# Fifteen Residue Changes on an Acidic Surface: A Study of an Antibody Fv

The target is a DUF503 domain-containing protein from Anaerobium acetethylicum. The binder is an antibody Fv, a heavy and a light variable domain. All structures and binding outcomes below were predicted by computer; none was measured in a laboratory. Residues are numbered sequentially along each chain.

Target sequence: MVTGTAKITMYAPWVHSLKEKRMIVKSVCAKVRNKFNVSISEVEEQDTHQSIVLGLACVTGDAAFADRVIDHVLNFIEEITEAEIVDVKRELL

Starting design: VH: EVQLQQSGPVLVKPGASVKISCKASGYVFIFSQMHWVRQSNGKSLEWIGRISPINGETSYKHNFKDKASLTVDKSSSTAYMELHSLTSEDSAVYYCARKSLSYWGQGTTLTVSS VL: QAVVTQESALTTSPGETVTLTCRSSTGAVTEDHFANWVQEKPDHLFTGLIAGTSIRNPGVPARFSGSLIGDKAALTITGAQTEDEAIYFCALAYDDVRVFGGGTKLTVL

Co-folded model of the target and the binder:
């Protein structure tokens, strides 16, 4: 059993309220869950309005497949939001 | 600051292939898609396609699928577009543009003389 | 294939407010079309102004704003300046493909 994880740090410089940020987070997480069999949620920086930190996890039998799933999720996030990915810390457990 | 520097102008004959480069700086190259656009003498813009540097995944507008091939070199932060089987109708200025079409290269003029 | 339609030309004066529009042949423009506004100045100088319907690119003057008005995407220039004379293109996303409008030539007299 392999667990693929990623901590995705994003930046949304136009956002000036927590309500506006939470709408972005909700939209991104809902769209990712709808397309991929993964767990995703905001895990850090919940009290700031320009930083978004998402945690992503998937369970597979194969490490290479876990990496491909993470790559596809990152590409999809890039397509569905104007928030910029600025860092990704990923692990296989 | 974000900068996209494209290769210089190209003059070729019909039937040739060319490869246009776009060197990126000022951001983390692998985390942003690169888009390619052309502008013909009719002044219209056409979206050609995009590439995701993470894994080289591409998407093309249907009429460019057999015309264009997009690649990246992660180590040099450079995106490439190869154009195939050129005709005079492919004469245009070609641009790379970062995600969200926010930053554009200076353009590469392609002239296909018959 | 989707067609994106813009006014071919608009004229305004310095200090005036002008609104450019962007229509989709497929129906109402929504936030999921990720409307872009791009400015072309002489010598093929392209600058991205607005992305995601309303998000101003860093360094873009505050007089430029993007929105949805009715069934269209809109670019509003509040207090137009003579240097705003340019061609303005919109682009809409349809899944993973983008389609440009024909561009609006804005004249500032």
């Amino acid at each position: 059993m392999v667990t693929g994880t990623a901590k995705i740090t994003m930046y949304a410089p136009w956002v000036h309220s927590l309500k506006e940020k939470r709408m972005i987070v909700k939209s991104v997480c809902a769209k990712v869950r709808n397309k991929f069999n993964v767990s995703i949620s905001e895990v850090e920086e919940q009290d700031t309005h320009q930083s978004i930190v998402l945690g992503l996890a998937c369970v597979t039998g194969d490490a290479a497949f876990a990496d491909r799933v993470i790559d596809h999720v990152l590409n999809f996030i890039e397509e569905i939001t104007e928030a910029e990915i600025v860092d990704v810390k990923r692990e296989l457990l | 600051e974000v900068q996209l520097q494209q290769s210089g102008p190209v003059l070729v004959k019909p039937g040739a292939s060319v490869k246009i480069s776009c060197k990126a700086s000022g951001y983390v190259f692998i985390f942003s898609q690169m888009h390619w656009v052309r502008q013909s003498n009719g002044k219209s813009l056409e979206w050609i396609g995009r590439i995701s540097p993470i894994n080289g995944e591409t998407s093309y507008k249907h009429n460019f699928k057999d015309k264009a091939s997009l690649t990246v070199d992660k180590s040099s932060s450079t995106a490439y577009m190869e154009l195939h089987s050129l005709t005079s109708e492919d004469s245009a200025v070609y641009y790379c543009a970062r995600k969200s079409l926010s930053y554009w290269g200076q353009g590469t003029t392609l002239t296909v003389s018959s | 294939q989707a067609v994106v339609t813009q006014e071919s030309a608009l004229t305004t004066s310095p200090g005036e407010t002008v609104t450019l529009t962007c229509r989709s042949s497929t129906g109402a423009v929504t936030e999921d079309h990720f409307a872009n506004w791009v400015q072309e100045k002489p010598d093929h100088l392209f600058t991205g102004l607005i992305a995601g319907t309303s998000i101003r690119n860093p360094g873009v003057p505050a007089r430029f704003s993007g929105s949805l008005i009715g069934d269209k995407a809109a670019l509003t220039i509040t207090g137009a300046q003579t240097e705003d004379e340019a061609i303005y293109f919109c682009a809409l996303a349809y899944d993973d493909v983008r389609v440009f409008g024909g561009g609006t030539k804005l004249t500032v007299l």

In its modelled pose, the starting design covered the end of a target helix (Asn75 to Ile80), the loop after it (Thr81 to Ala83) and the strand that followed (Glu84 to Val88). This surface is rich in acid. Heavy Arg50, Arg98 and Lys99 formed salt bridges with Glu79, Glu84 and Glu78 respectively, while heavy Phe31 lay against the strand. On the light chain, Asp32 paired with target Lys31, Phe34 covered Ile80, and Ile55 sat on Trp14 and Glu82. Each variant below carried one mutation and was compared with the best design so far, called the incumbent.

## 1. Heavy Ser52Lys

The heavy Ser52Lys mutant was predicted to bind the target just as the incumbent did. Residue 52 lies in CDR-H2, where serine made only slight contact with target Asn75. Lysine hydrogen-bonded to Asn75, but the pose shifted, and heavy Arg50 lost its salt bridge with Glu79 while heavy Ile54 left Asp71 and Leu74. The new bond was perhaps offset by these losses. The starting design remained the incumbent.

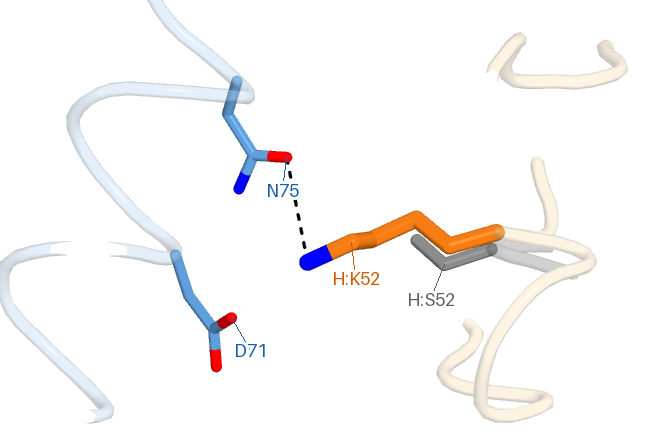
Heavy Ser52Lys near target Asp71 and Asn75, with the old side chain in gray, the new one in orange and the target's residues in blue. Throughout, dashed lines are the polar contacts of just the one model drawn; a bond that most other predictions lack is treated as absent in the text.

## 2. Light Asp32Glu

With light Asp32Glu, the binder was predicted to bind the target about as before. This CDR-L1 aspartate formed a salt bridge with target Lys31, and the glutamate formed the same one. Both side chains carry a negative charge, which probably explains why the extra length mattered little. The incumbent was unchanged.

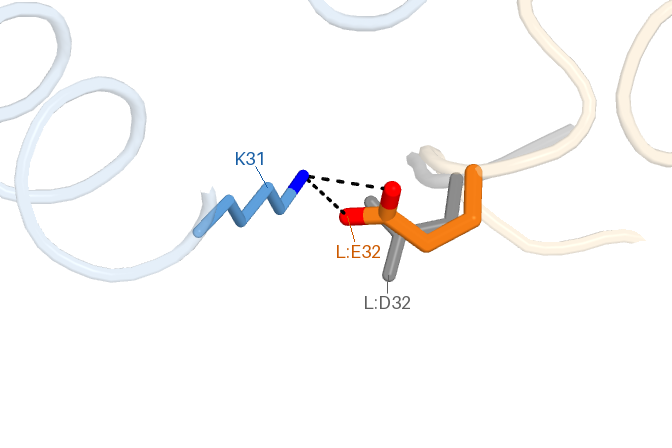
Light Asp32Glu beside target Lys31.

## 3. Heavy Phe31Pro

Against the target, the heavy Phe31Pro variant was predicted to perform far worse than the incumbent. In CDR-H1, Phe31 had packed against Ile85, Val86, Asp87 and Val88 of the target strand. Proline kept none of that, only grazing Glu78. The pose moved, and light Asp32 lost its salt bridge with Lys31. Proline is smaller and not aromatic, so it likely could not replace the broad contact of phenylalanine. The mutation was not carried forward.

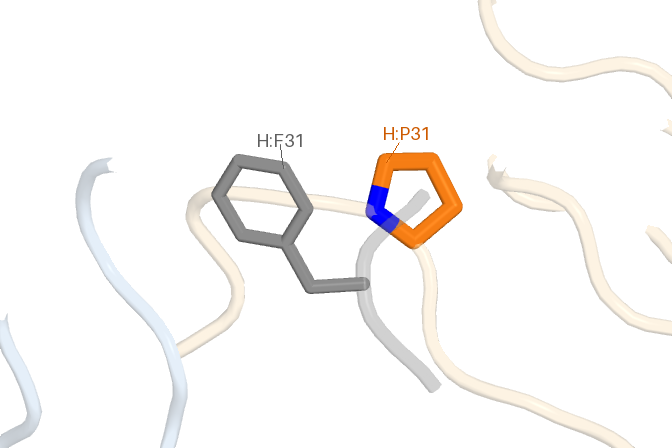
Heavy Phe31Pro, with no target residue close enough to be drawn.

## 4. Heavy Ser102Arg

The heavy Ser102Arg mutant was predicted to bind the target more avidly than the incumbent. Serine 102, in CDR-H3, had no steady contact with the target. Arginine packed against Glu82 and formed a salt bridge with it. The pose shifted too: heavy Ser32 gained a hydrogen bond to Glu78, while heavy Asn55 and Glu57 lost theirs to Asn75. A positive charge beside a glutamate is a plausible source of the gain, though the shift may have contributed. This variant became the incumbent.

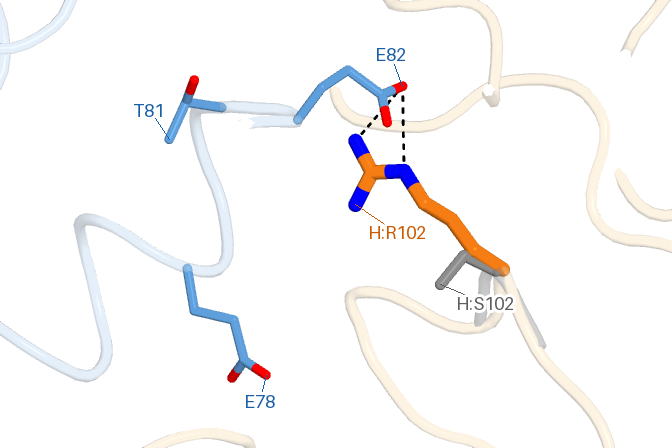
Heavy Ser102Arg near target Glu78, Thr81 and Glu82.

## 5. Light Arg98Ser

With light Arg98Ser, the binder was predicted to bind the target about as well as the incumbent. In CDR-L3, Arg98 had formed a salt bridge with target Glu79; serine made no steady contact. Light Phe34 also came off Phe76, but heavy Gln33 gained a hydrogen bond to Glu79. That new bond may have made up for part of the lost charge pairing. The incumbent stayed in place.

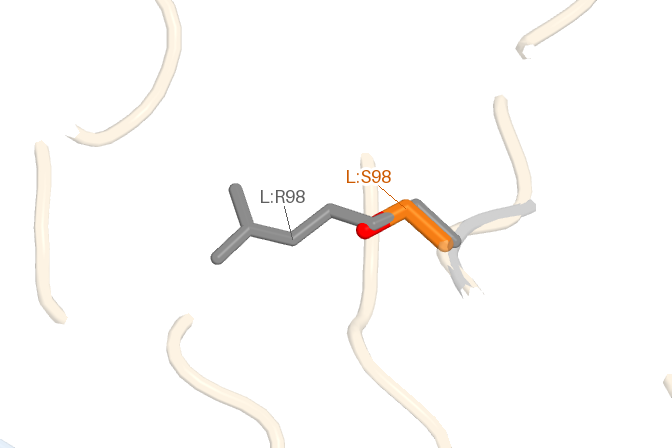
Light Arg98Ser, with no target residue close enough to be drawn.

## 6. Light Pro58Tyr

Against the target, the light Pro58Tyr variant was predicted to perform better than the incumbent. Proline 58, in CDR-L2, had packed on Glu82 alone. Tyrosine kept that contact and also covered Trp14, while heavy Arg102 no longer packed on Glu82. The larger aromatic ring probably suited the exposed tryptophan better than proline did. The mutation was carried forward, joining heavy Ser102Arg in the new incumbent.

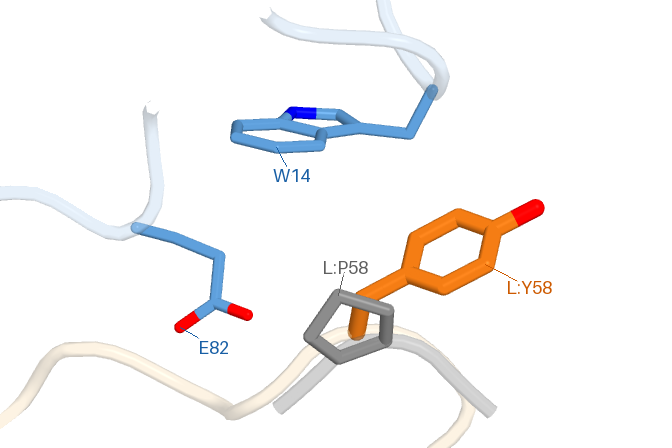
Light Pro58Tyr beside target Trp14 and Glu82.

## 7. Heavy Arg102Trp

The heavy Arg102Trp mutant was predicted to bind the target less avidly than the incumbent. Arg102 had formed a salt bridge with Glu82 and a hydrogen bond to the backbone of Glu78. Tryptophan merely packed on Glu82. Heavy Arg50 regained its salt bridge with Glu79, yet heavy Ser100 and Tyr103 lost hydrogen bonds to Glu79 and Glu82. Tryptophan has no charge to offer a glutamate, which may account for the drop. Arginine was retained.

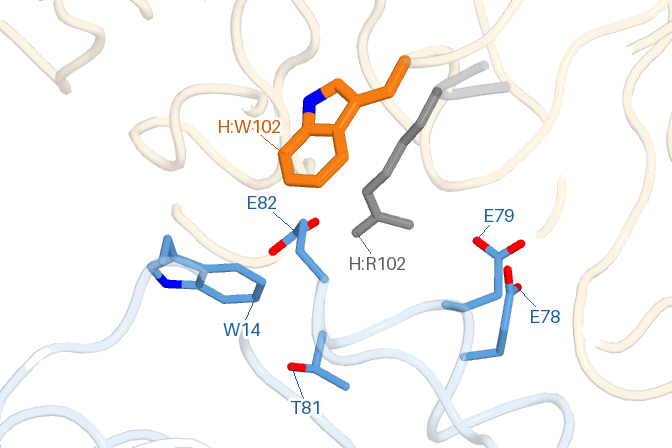
Heavy Arg102Trp among target Trp14, Glu78, Glu79, Thr81 and Glu82.

## 8. Heavy Ser32Lys

With heavy Ser32Lys, the binder was predicted to bind the target far less avidly. Ser32, in CDR-H1, had hydrogen-bonded to Glu78. Lysine turned instead to Glu84, forming a salt bridge, and hydrogen-bonded to the backbone of Ile85. Heavy Lys99 stopped packing on Glu84. The listed contacts do not explain so large a fall; one possibility is that a long, charged side chain was too bulky here. The incumbent kept its serine.

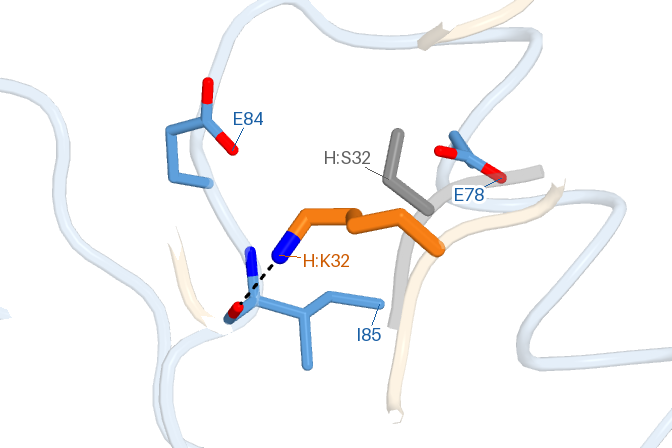
Heavy Ser32Lys near target Glu78, Glu84 and Ile85.

## 9. Heavy Ser32Arg

Against the target, the heavy Ser32Arg variant was predicted to perform far worse than the incumbent. The hydrogen bond from Ser32 to Glu78 gave way to packing on Glu78 and Ile85. Heavy Phe31 lost its contact with Ile85, and heavy Lys99 exchanged its hydrogen bonds to the backbones of Thr81 and Ala83 for one to Glu82, plus a salt bridge with Glu84. The larger side chain may have disturbed these neighbors. Serine stayed.

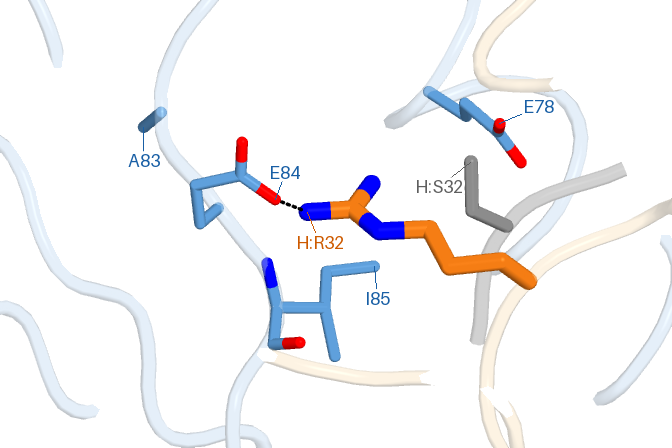
Heavy Ser32Arg near target Glu78, Ala83, Glu84 and Ile85.

## 10. Heavy Ser52Lys, revisited

The heavy Ser52Lys mutant, now built on an incumbent carrying heavy Arg102 and light Tyr58, was predicted to bind the target more avidly than that incumbent. Serine had no steady contact, whereas lysine hydrogen-bonded to Asn75, as in the first trial. Heavy Asn55 lost its hydrogen bond to Asp71, and light Tyr58 its packing on Glu82. Lysine's longer polar reach probably helped, and this time no shift in the pose was noted. The mutation was carried forward.

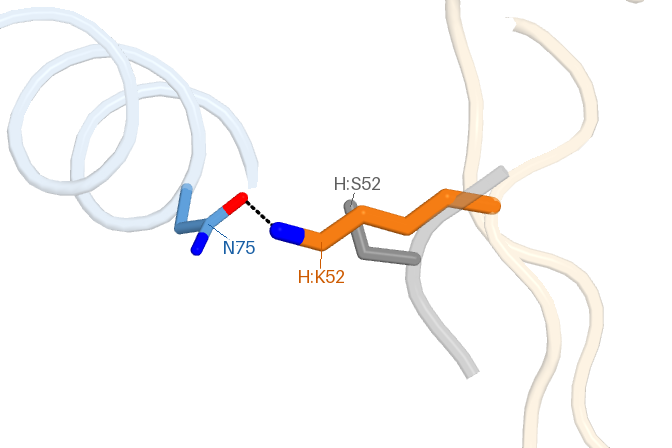
Heavy Ser52Lys beside target Asn75.

## 11. Light Arg98Met

With light Arg98Met, the binder was predicted to bind the target less avidly than the incumbent. The salt bridge between Arg98 and Glu79 disappeared, and methionine found no steady contact. Heavy Lys52 also lost its hydrogen bond to Asn75, and heavy Gln33 its packing on Glu78. Losing the charge probably contributed, but serine had lost the same salt bridge at no predicted cost in an earlier incumbent, so that loss alone is not a full explanation. Arginine stayed.

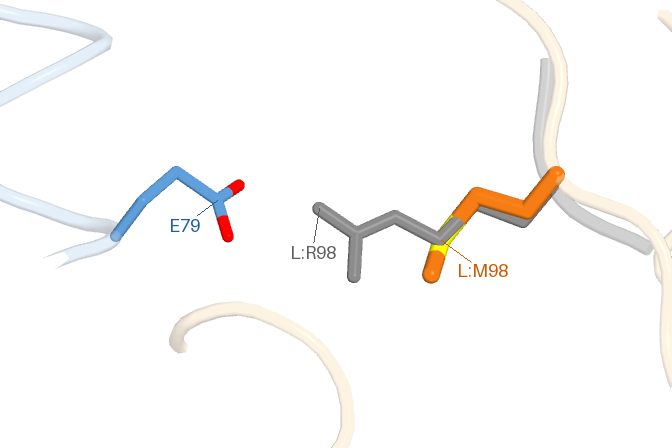
Light Arg98Met near target Glu79.

## 12. Heavy Arg98Gln

Against the target, the heavy Arg98Gln variant was predicted to perform worse than the incumbent. This CDR-H3 arginine formed a salt bridge with Glu84, while glutamine made no steady contact. Heavy Ser32 also lost its hydrogen bond to Glu78. Glutamine is polar but neutral, so the missing charge is a likely reason. The incumbent was unchanged.

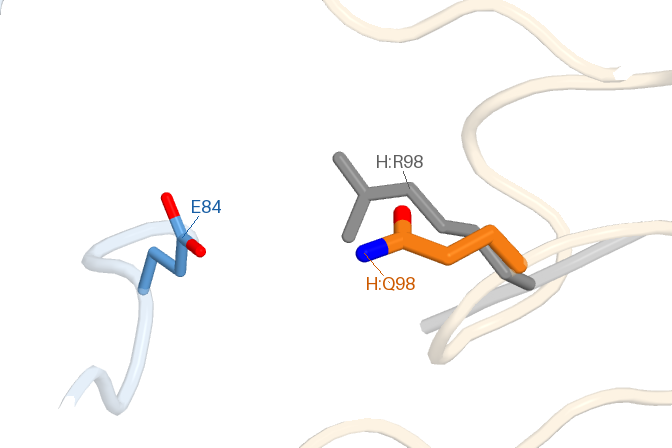
Heavy Arg98Gln near target Glu84.

## 13. Heavy Gln33Thr

The heavy Gln33Thr mutant was predicted to bind the target about as the incumbent did. In CDR-H1, Gln33 had hydrogen-bonded to Asn75, packed on Glu78, and bonded to Glu78 through its own backbone. Threonine kept the backbone bond and added a hydrogen bond to Glu78, but lost Asn75. Its polar group perhaps preserved enough of the original role. The incumbent kept glutamine.

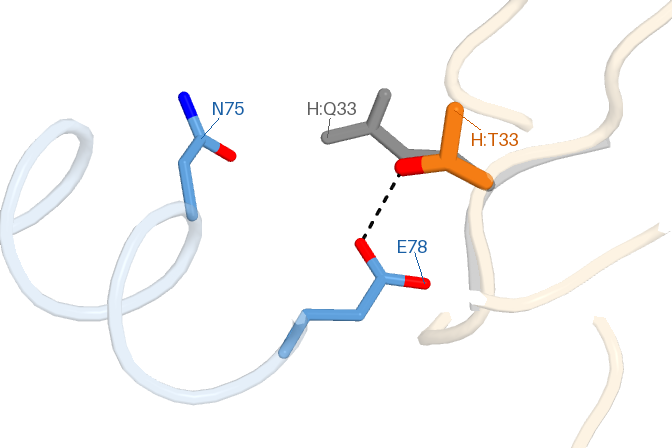
Heavy Gln33Thr near target Asn75 and Glu78.

## 14. Heavy Phe31His

With heavy Phe31His, the binder was predicted to bind the target about as before. Histidine packed on the same four strand residues as phenylalanine: Ile85, Val86, Asp87 and Val88. Both side chains are flat and aromatic, which probably explains the match. Phenylalanine remained in the incumbent.

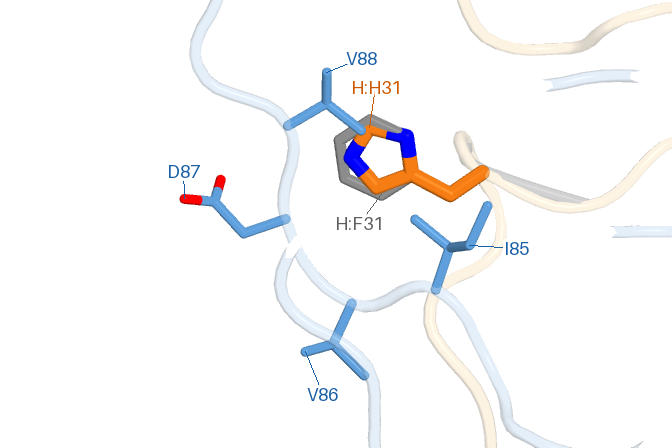
Heavy Phe31His against target Ile85, Val86, Asp87 and Val88.

## 15. Light Arg56Tyr

Against the target, the light Arg56Tyr variant was predicted to perform worse than the incumbent. In CDR-L2, both arginine and tyrosine only just reached Glu82, so the direct contacts do not explain the decline. Elsewhere, heavy Lys52 lost its hydrogen bond to Asn75 and heavy Gln33 its packing on Glu78. Removing a positive charge near an acidic surface may also have hurt. Arginine was kept.

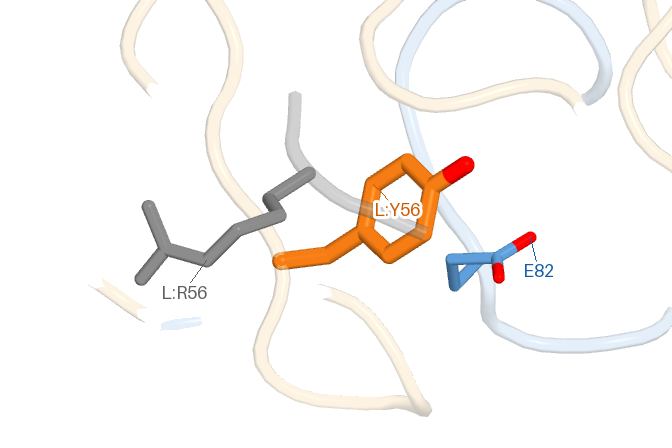
Light Arg56Tyr near target Glu82.

## The final design

The best design overall was the incumbent from trial 10, which combined heavy Ser102Arg, light Pro58Tyr and heavy Ser52Lys. It was predicted to bind far better than the starting design.

Final design: VH: EVQLQQSGPVLVKPGASVKISCKASGYVFIFSQMHWVRQSNGKSLEWIGRIKPINGETSYKHNFKDKASLTVDKSSSTAYMELHSLTSEDSAVYYCARKSLRYWGQGTTLTVSS VL: QAVVTQESALTTSPGETVTLTCRSSTGAVTEDHFANWVQEKPDHLFTGLIAGTSIRNYGVPARFSGSLIGDKAALTITGAQTEDEAIYFCALAYDDVRVFGGGTKLTVL

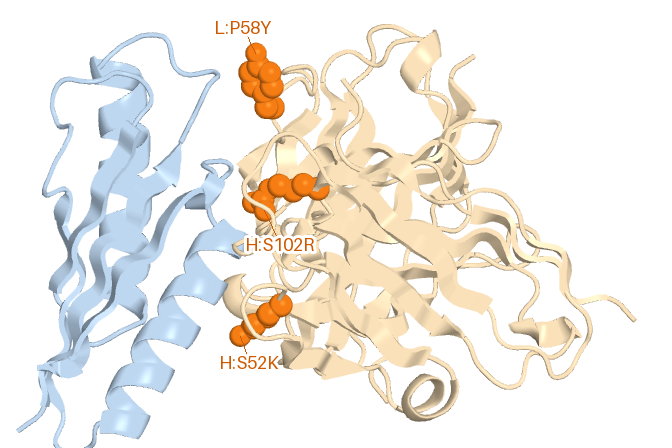
The whole final complex, with the target in pale blue, the binder in pale orange and the side chains that differ from the start as orange spheres.

## What this target wants from a binder

The predictions favored positive charge placed against the target's glutamates. Heavy Arg98 opposite Glu84 outperformed glutamine, and heavy Arg102, near Glu78 and Glu82, outperformed both serine and tryptophan. Light Arg98 opposite Glu79 is a less certain case: methionine was costly, but serine, tried in an earlier incumbent, was not. Light Arg56 was better kept than changed to tyrosine, though its contacts do not show why.

Charge was not welcome everywhere. Heavy position 32 favored a small, polar serine, and both lysine and arginine there were predicted to be severely harmful. At light position 32 the preference was for an acid facing the target's lysines, with aspartate and glutamate equivalent.

Flat aromatic groups suited two places. Heavy position 31 needed one against the strand from Ile85 to Val88; phenylalanine and histidine served equally, while proline failed badly in the model. Light position 58 favored tyrosine, which covered Trp14, over proline.

Near Asn75, heavy position 52 favored lysine, but only once the other two mutations were present, so its value seems to depend on context. Heavy position 33 tolerated either glutamine or threonine.

For this surface, then, the predictions favor matching charge to the acidic patch, keeping an aromatic group on the strand, and avoiding long charged side chains at heavy position 32.